Target, a bacterial four helix bundle protein: MMSASEQGVSEVALRSHRDLKVWQIALDMTETLYRTTADWPKSEQYGLVSQVRRAAVSVPANIAEGAGRRTSGEFAHFIGIARGSLAELETLLIIARRLGYIEEPSFRAIMDDLFELGRMTTGLLKSLSERR

Starting nanobody binder, numbered sequentially along the chain: EVQLVESGGGLVQPGGSLRLSCAASGFTISSYLMSWVRQAPGKGLEWIGTIARSGITIYNPSLKSLVTISRDNSKNTLYLQMNSLRAEDTATYYCAADNPDDKGFLILDFLYWGQGTTVTVSS

In silico complex, binder last:
């Protein structure tokens, strides 16, 4: 089977956000963050837990919203919103780390996932601007 | 020169298990998104799953309970563990790599492919 790299976003018609690796990874990270926050102090239920979960869901949700739009510019706009939520997550998780809610190995693993998503969304934005 | 070489295919009985290997050369697998894809005879490509550079591993939901993807960075080798194999799992299995910093956004969008290894599930 020959290389499929020539069939990237610019050539292959996007049929669904489910076809995007970045959406699949973002969804998995969201699930991980729900599990990670499940044992945080009850006093944080409407504080950091709520804020982390909202920001986490926002990432795959905005990727999906953008993928459903008609133009590359609209898609890029929603990817920008998703990237804002990644930065928010980074900030919230650093706060949680400083408060002792996340231990170092788990914190590092989640931050690596955020970094991965950050790089992937950057690549997607670049591809979308080249489709003009 | 980049090469991906799959091995471990063969004939297996229904209900059996099989572990496929993919030896990579010419690049470091931990610097790429690494995926398994299969193609049943006369069918299109089906994405099995991907292990990201961070180690996060995602799967085709229809296969998630049947497969496990792993890598051994010290051997530069990707693995696919398949369990409870059925006749419909008969296919050529490919490992593939992509660099999402360039192109590789879709679950079937890859820069490098292996030649494939054939798995036949039959009694």
């Amino acid at each position: 089977m020959m290389s499929a790299s020539e069939q990237g976003v610019s050539e292959v018609a996007l049929r669904s956000h489910r076809d995007l690796k970045v959406w699949q990874i973002a969804l998995d990270m969201t699930e991980t963050l729900y599990r990670t926050t499940a044992d945080w102090p009850k006093s944080e239920q409407y504080g950091l837990v709520s804020q982390v979960r909202r920001a986490a869901v926002s990432v795959p949700a905005n990727i999906a919203e953008g993928a459903g739009r008609r133009t590359s510019g609209e898609f890029a706009h929603f990817i920008g919103i998703a990237r804002g939520s990644l930065a928010e997550l980074e900030t919230l998780l650093i706060i949680a780390r400083r408060l002792g809610y996340i231990e170092e190995p788990s914190f590092r693993a989640i931050m690596d996932d955020l970094f991965e998503l950050g790089r992937m969304t950057t690549g997607l934005l670049k591809s979308l601007s080249e489709r003009r | 020169e980049v090469q991906l070489v799959e091995s471990g295919g063969g004939l297996v009985q229904p209900g059996g298990s099989l572990r496929l290997s993919c030896a990579a050369s010419g690049f470091t697998i931990s610097s790429y998104l690494m995926s398994w894809v299969r193609q049943a005879p006369g069918k299109g490509l089906e994405w099995i799953g991907t292990i990201a550079r961070s180690g996060i591993t995602i799967y085709n939901p229809s296969l998630k309970s049947l497969v496990t993807i792993s890598r051994d960075n010290s051997k530069n080798t990707l693995y696919l563990q398949m369990n409870s194999l059925r006749a419909e799992d008969t296919a050529t299995y490919y490992c593939a790599a992509d660099n999402p910093d360039d192109k590789g956004f879709l679950i079937l969008d890859f820069l490098y492919w292996g030649q494939g290894t054939t798995v036949t599930v039959s009694s």

All structures and binding outcomes described here were computed, not measured.

## Position 110

Changing the binder's F to D at position 110 made for a far worse predicted binder than the starting design, which remained the reference. In CDR3, F110 had only grazed target A4 and K21, and the variant could not be placed reliably on the target. Such slight contacts did not explain the size of the loss.

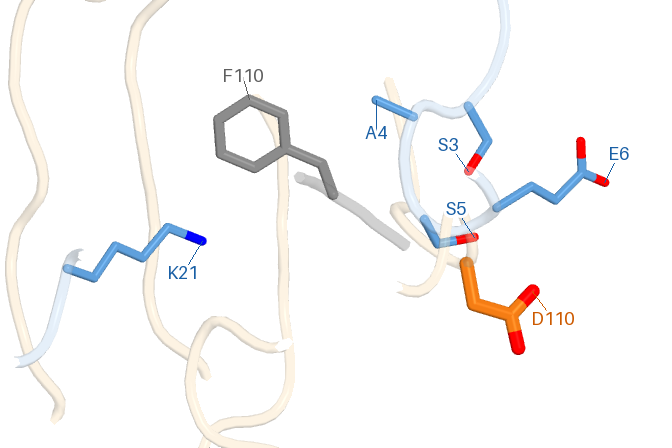
F to D at binder position 110, with the old side chain gray, the new one orange and target residues, including A4 and K21, blue. Each close-up shows one of several predicted models, with close polar atoms joined by dashes; the discussion ignores those that don't recur across predictions.

## Position 98

The predicted effect of D to Y at position 98 was a large reduction in binding. The binder's D98, in CDR3, had formed a salt bridge with target K21, whereas the variant gave no dependable complex. A bulky, neutral ring probably could not replace an acid beside that lysine.

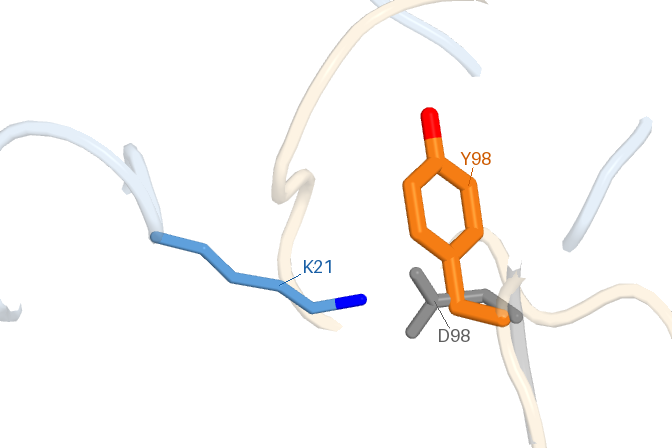
D to Y at binder position 98, with target K21.

## Position 33

The variant with L to K at position 33 was predicted to bind the target far worse. The CDR1 leucine had lightly touched target K21, E116 and M120. No reliable binding geometry emerged with lysine, suggesting that this site suited a hydrophobic side chain despite the nearby glutamate.

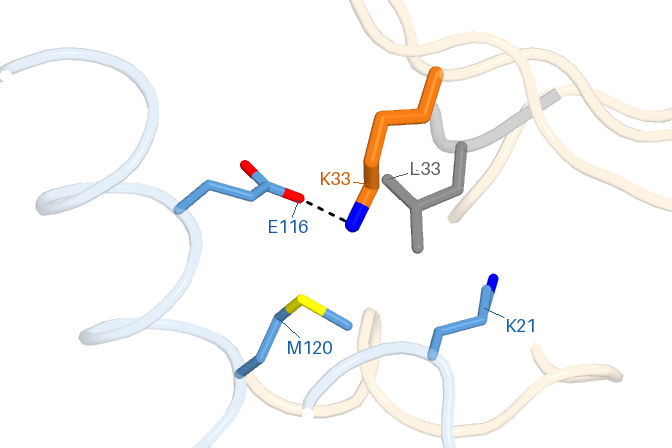
L to K at binder position 33, with target K21, E116 and M120.

## Positions 57 and 108

Following T to V at position 57 and L to N at position 108, the target was expected to be bound far more weakly than by the reference. Binder T57, in CDR2, had only brushed target D28, and binder L108, in CDR3, had made no consistent contact. The variant's placement was uncertain, and the loss could not be assigned to either change.

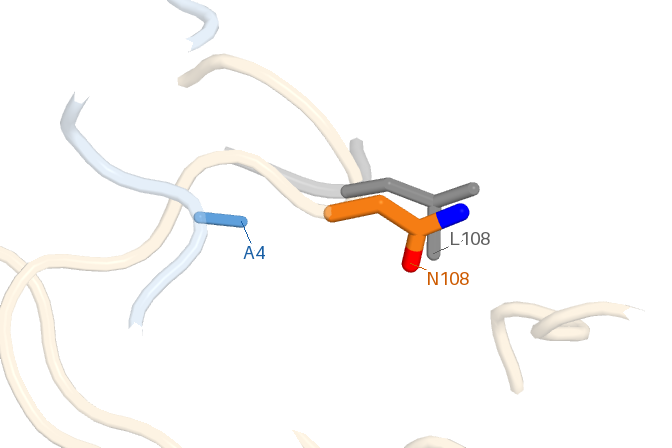
L to N at binder position 108, with target A4.

## Position 29

For I to F at position 29, the computed result was a gain in binding over the reference. Neither side chain at this CDR1 position made a persistent contact with the target, so contacts did not explain the gain. The larger ring may have supported the loop from within the nanobody. This variant became the reference.

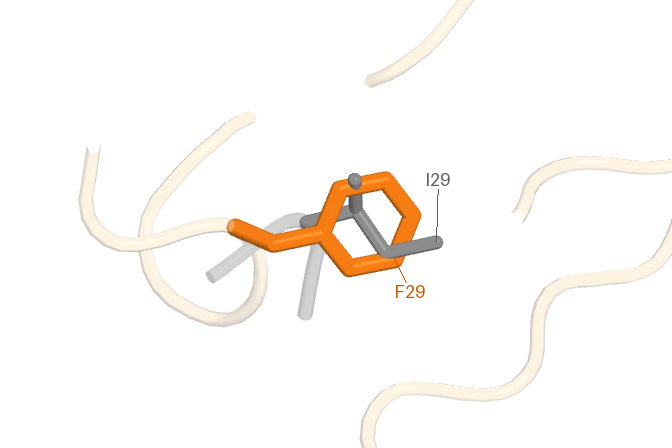
I to F at binder position 29, with no target residue close enough to show.

## Positions 98 and 107

After D to E at position 98 and I to D at position 107, the binder was predicted to bind far more loosely. In the reference, binder D98 paired with target K21, while binder I107 lay against target D19 and K21 and shared a backbone hydrogen bond with D19. The variant yielded no trustworthy complex. An acid at 107 may have repelled target D19, or the longer acid at 98 may have fitted poorly, but these CDR3 changes were not separated.

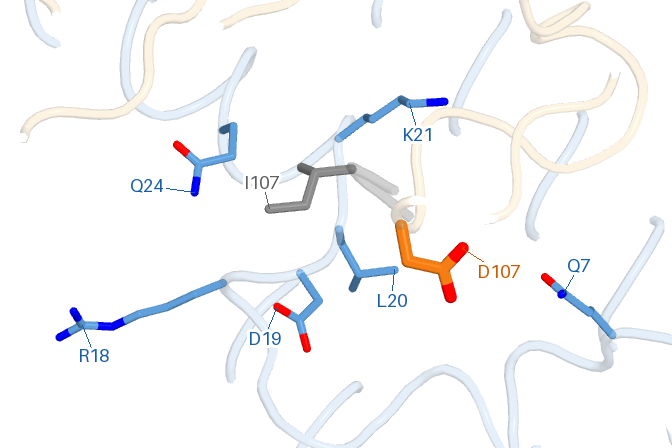
I to D at binder position 107, with target residues including D19 and K21.

## Position 108

Against the target, L to F at position 108 made for a worse predicted binder. The leucine had lacked a stable contact, while the phenylalanine rested against target V12. However, the binder shifted, and its I58 and I107 lost their packing against target D28 and K21, respectively. The new hydrophobic contact apparently came at the expense of the existing fit.

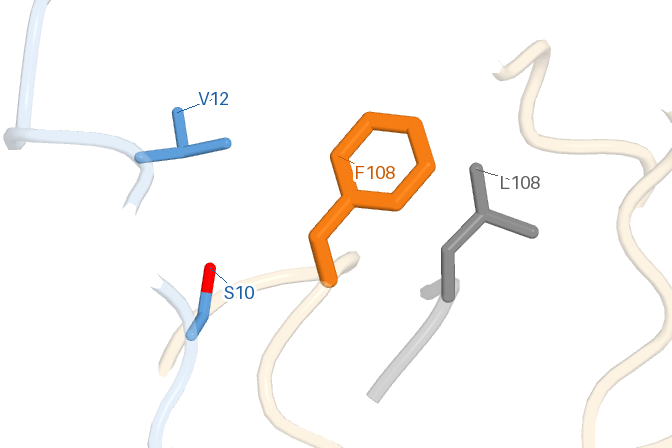
L to F at binder position 108, with target S10 and V12.

## Positions 100 and 110

The joint effect of P to G at position 100 and F to D at position 110 was an improvement in predicted binding. In CDR3, glycine gave up the proline's packing against target M120, while aspartate turned a glancing contact with target K21 into a salt bridge. Binder L106 gained contact with target L20 but lost its backbone hydrogen bond to K21, and binder I58 and I107 no longer packed against target D28 and K21, respectively.

The same aspartate had been highly unfavorable alone in the starting design, so its effect appeared to depend on context. A more flexible loop may have let it reach the lysine, although binder F29 was now present too. Both changes were carried into the new reference.

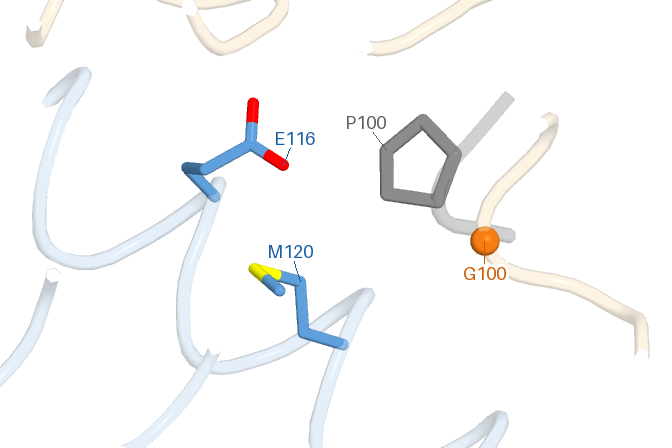
P to G at binder position 100, with target E116 and M120.

## Position 53

The variant with R to Y at position 53 bound the target far worse in the predictions. The CDR2 arginine had engaged target E116 through a salt bridge, a backbone hydrogen bond and packing, and had also lain against the like-charged target R119. Tyrosine gave no well-defined complex. Losing the charge pair probably outweighed any relief from repulsion.

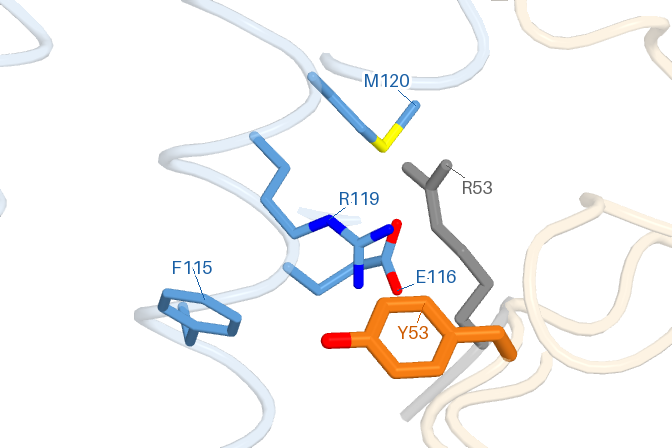
R to Y at binder position 53, with target residues including E116 and R119.

## Position 56

Following I to V at position 56, modelled binding was far weaker than for the reference. This CDR2 isoleucine had packed against target I25, D28 and D113, and the variant could not be positioned with confidence. Valine is one carbon smaller and may have been too short to span these residues.

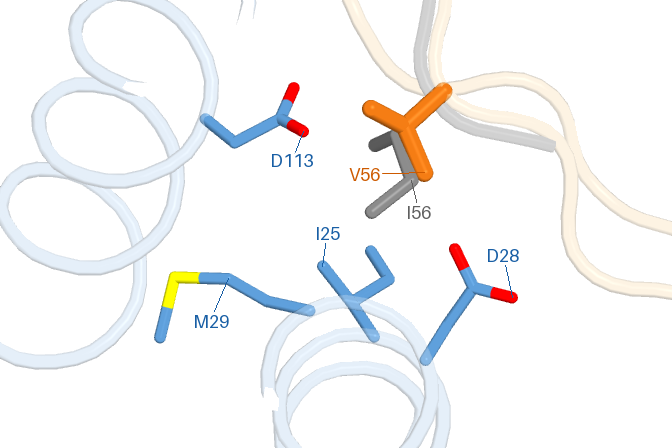
I to V at binder position 56, with target I25, D28, M29 and D113.

## Position 33 with asparagine

For N in place of leucine, the change L to N at position 33, the result was a large predicted loss relative to the reference. Binder L33 now packed against target M120, and the variant had no reliable placement. Together with the lysine result, this suggested a need for a nonpolar side chain beside the methionine.

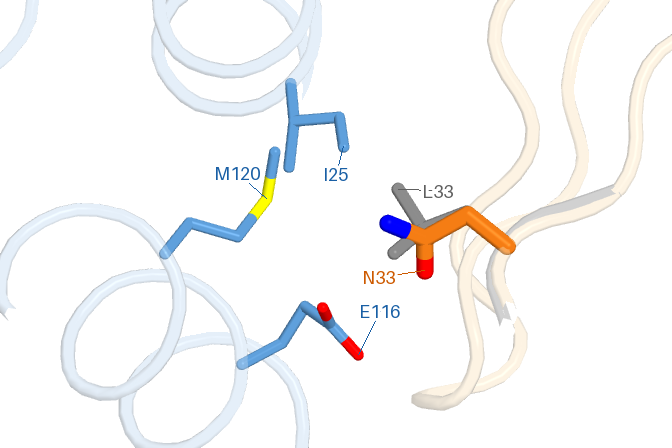
L to N at binder position 33, with target I25, E116 and M120.

## Position 56 with arginine

After I to R at position 56, the binder was expected to bind more tightly. Arginine kept the packing against target I25, D28 and D113 and extended it to M29. It also formed hydrogen bonds to target T32 and the D28 backbone, and a salt bridge with D113. Elsewhere, binder D102 gained a salt bridge with target K126.

Arginine seemed to suit this mixed patch because its long hydrocarbon stem could pack as isoleucine had, while its charged tip reached polar partners. This variant became the reference.

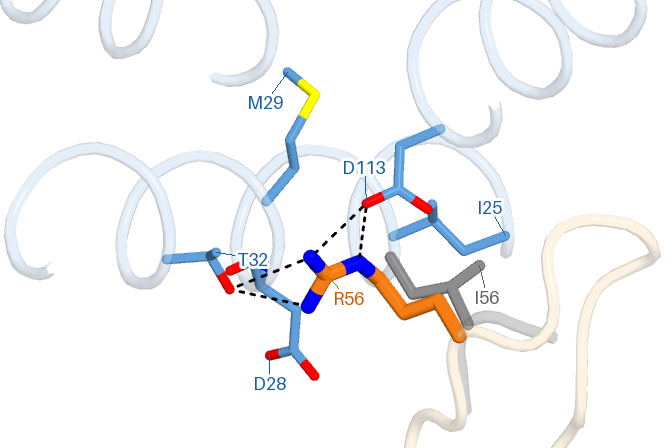
I to R at binder position 56, with target I25, D28, M29, T32 and D113.

## Positions 102 and 108

Combining D to Q at position 102 with L to F at position 108 made for a far worse predicted binder. In CDR3, glutamine lost the salt bridge with target K126 and only skimmed G123 and S127. Binder L108 had grazed target A4, whereas F108 held no consistent contact, and the binder's framework W113 also lost its packing against A4. This variant alone could not show which change was responsible.

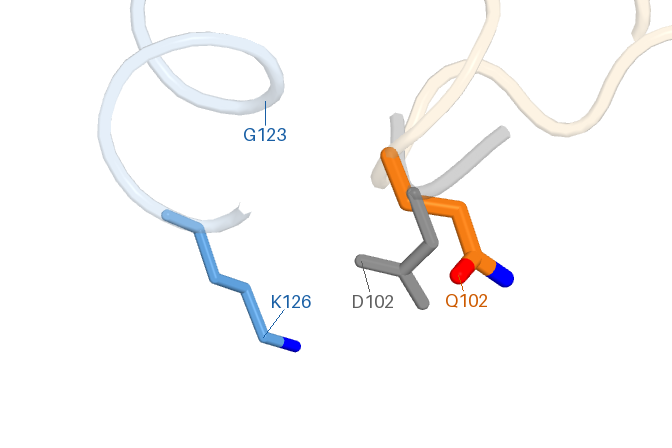
D to Q at binder position 102, with target G123 and K126.

## Position 102

The predicted effect of D to Q at position 102 alone was about neutral, and the change was not kept. The salt bridge with target K126 gave way to a faint contact with S127, and binder W113 again lost its packing against target A4. Meanwhile, binder S54 and F105 gained packing against target E116 and G123, respectively. The salt bridge thus appeared dispensable, which implicated binder F108 in the preceding loss, consistent with its earlier result.

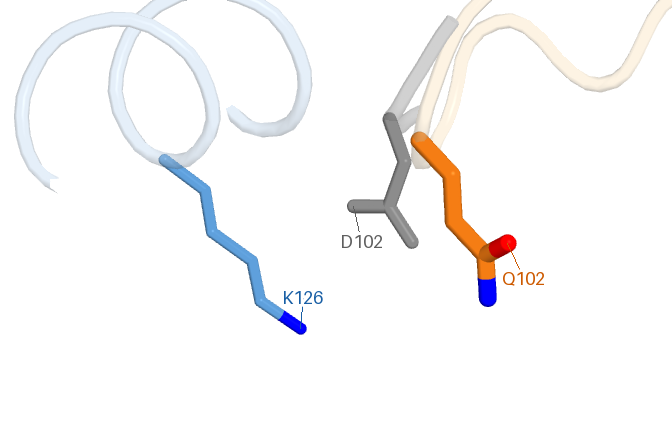
D to Q at binder position 102, with target K126.

## Position 56 with lysine

The variant with R to K at position 56 was predicted to bind the target far worse. Lysine formed salt bridges with target D28 and D113, but lost the packing against I25 and M29 and the hydrogen bonds to T32 and the D28 backbone. The bridge from binder D102 to target K126 also disappeared. Positive charge alone seemed insufficient without arginine's reach and broad hydrogen-bonding head.

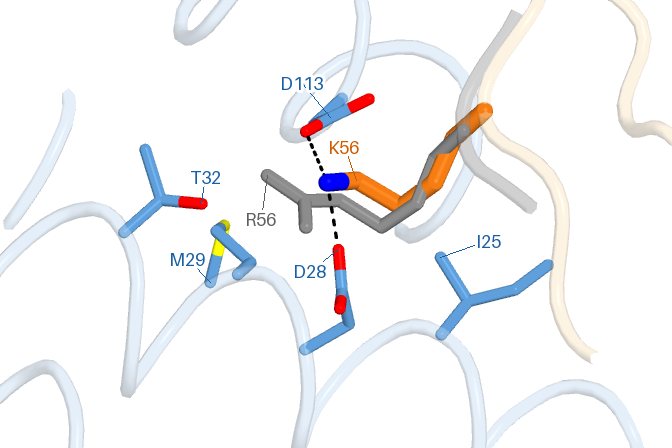
R to K at binder position 56, with target I25, D28, M29, T32 and D113.

## Position 100

Following G to Y at position 100, the target was predicted to be bound far less well than by the reference. The glycine had made only marginal contact with target R119, M120 and G123, and no dependable complex was obtained with tyrosine. The ring may have crowded the target helix, or the loop may have needed glycine's flexibility.

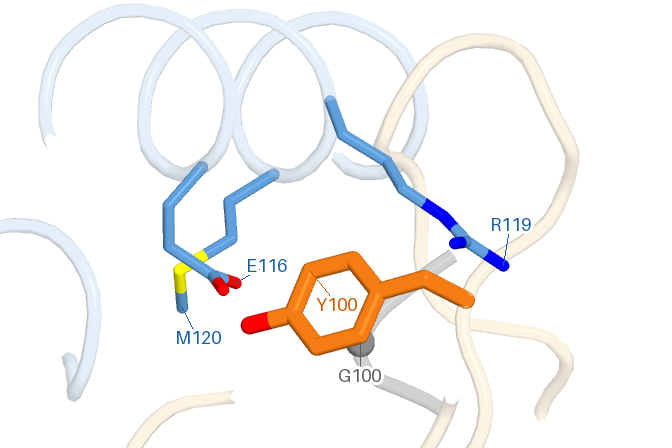
G to Y at binder position 100, with target E116, R119 and M120.

## Position 56 with tyrosine

For R to Y at position 56, the computed result was a large loss of binding relative to the reference. Arginine had linked target I25, D28, M29, T32 and D113, whereas the variant's binding geometry was uncertain. A rigid, neutral ring could not supply the salt bridge and probably fitted the site less well than either arginine or isoleucine.

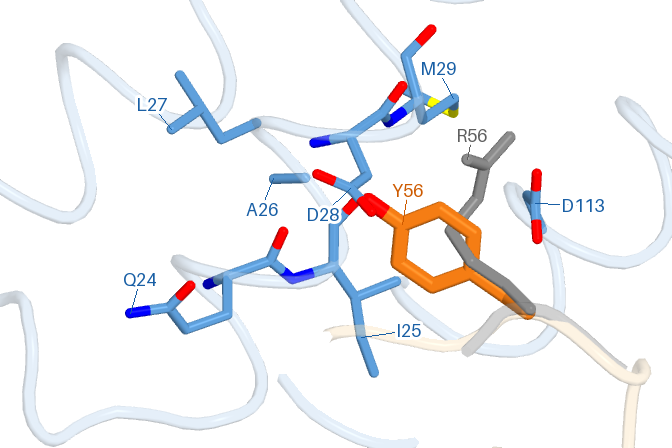
R to Y at binder position 56, with target residues including I25, D28, M29 and D113.

## What the predictions favored

Best design overall: EVQLVESGGGLVQPGGSLRLSCAASGFTFSSYLMSWVRQAPGKGLEWIGTIARSGRTIYNPSLKSLVTISRDNSKNTLYLQMNSLRAEDTATYYCAADNGDDKGFLILDDLYWGQGTTVTVSS

This design carried I to F at position 29, I to R at position 56, P to G at position 100 and F to D at position 110. It was predicted to bind far better than the starting design, with a confidently modelled interface.

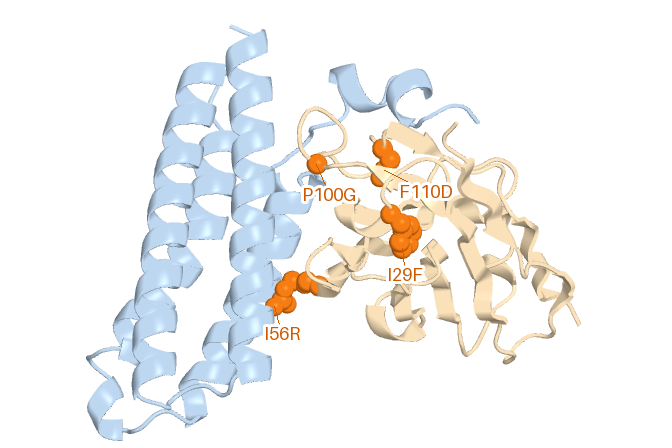
The whole final complex, with the target pale blue, the binder pale orange and side chains that differ from the start as orange spheres.

In CDR2, the predictions favored arginine at binder position 56, to combine packing, hydrogen bonding and pairing with target D113, and arginine at 53, opposite target E116. In CDR1, they favored nonpolar leucine at 33 against target M120, and phenylalanine at 29, which made no lasting target contact.

In CDR3, they favored aspartates at 98 and 110 around target K21, the latter only in designs that also had G100 and F29. Binder G104, F105 and I107 made backbone hydrogen bonds with target K21 or D19, while the hydrophobic residues at 105 to 107 covered a patch including target D19, L20 and L124. Binder D101 paired with target R119 but was not varied, and the charge at binder position 102 appeared optional.

The predictions disfavored lysine or asparagine at binder position 33, tyrosine at 53, 98 or 100, phenylalanine at 108, and valine, lysine or tyrosine at 56. They favored side chains that matched both the shape and the charge of their site, since an added contact or salt bridge did not by itself ensure better predicted binding.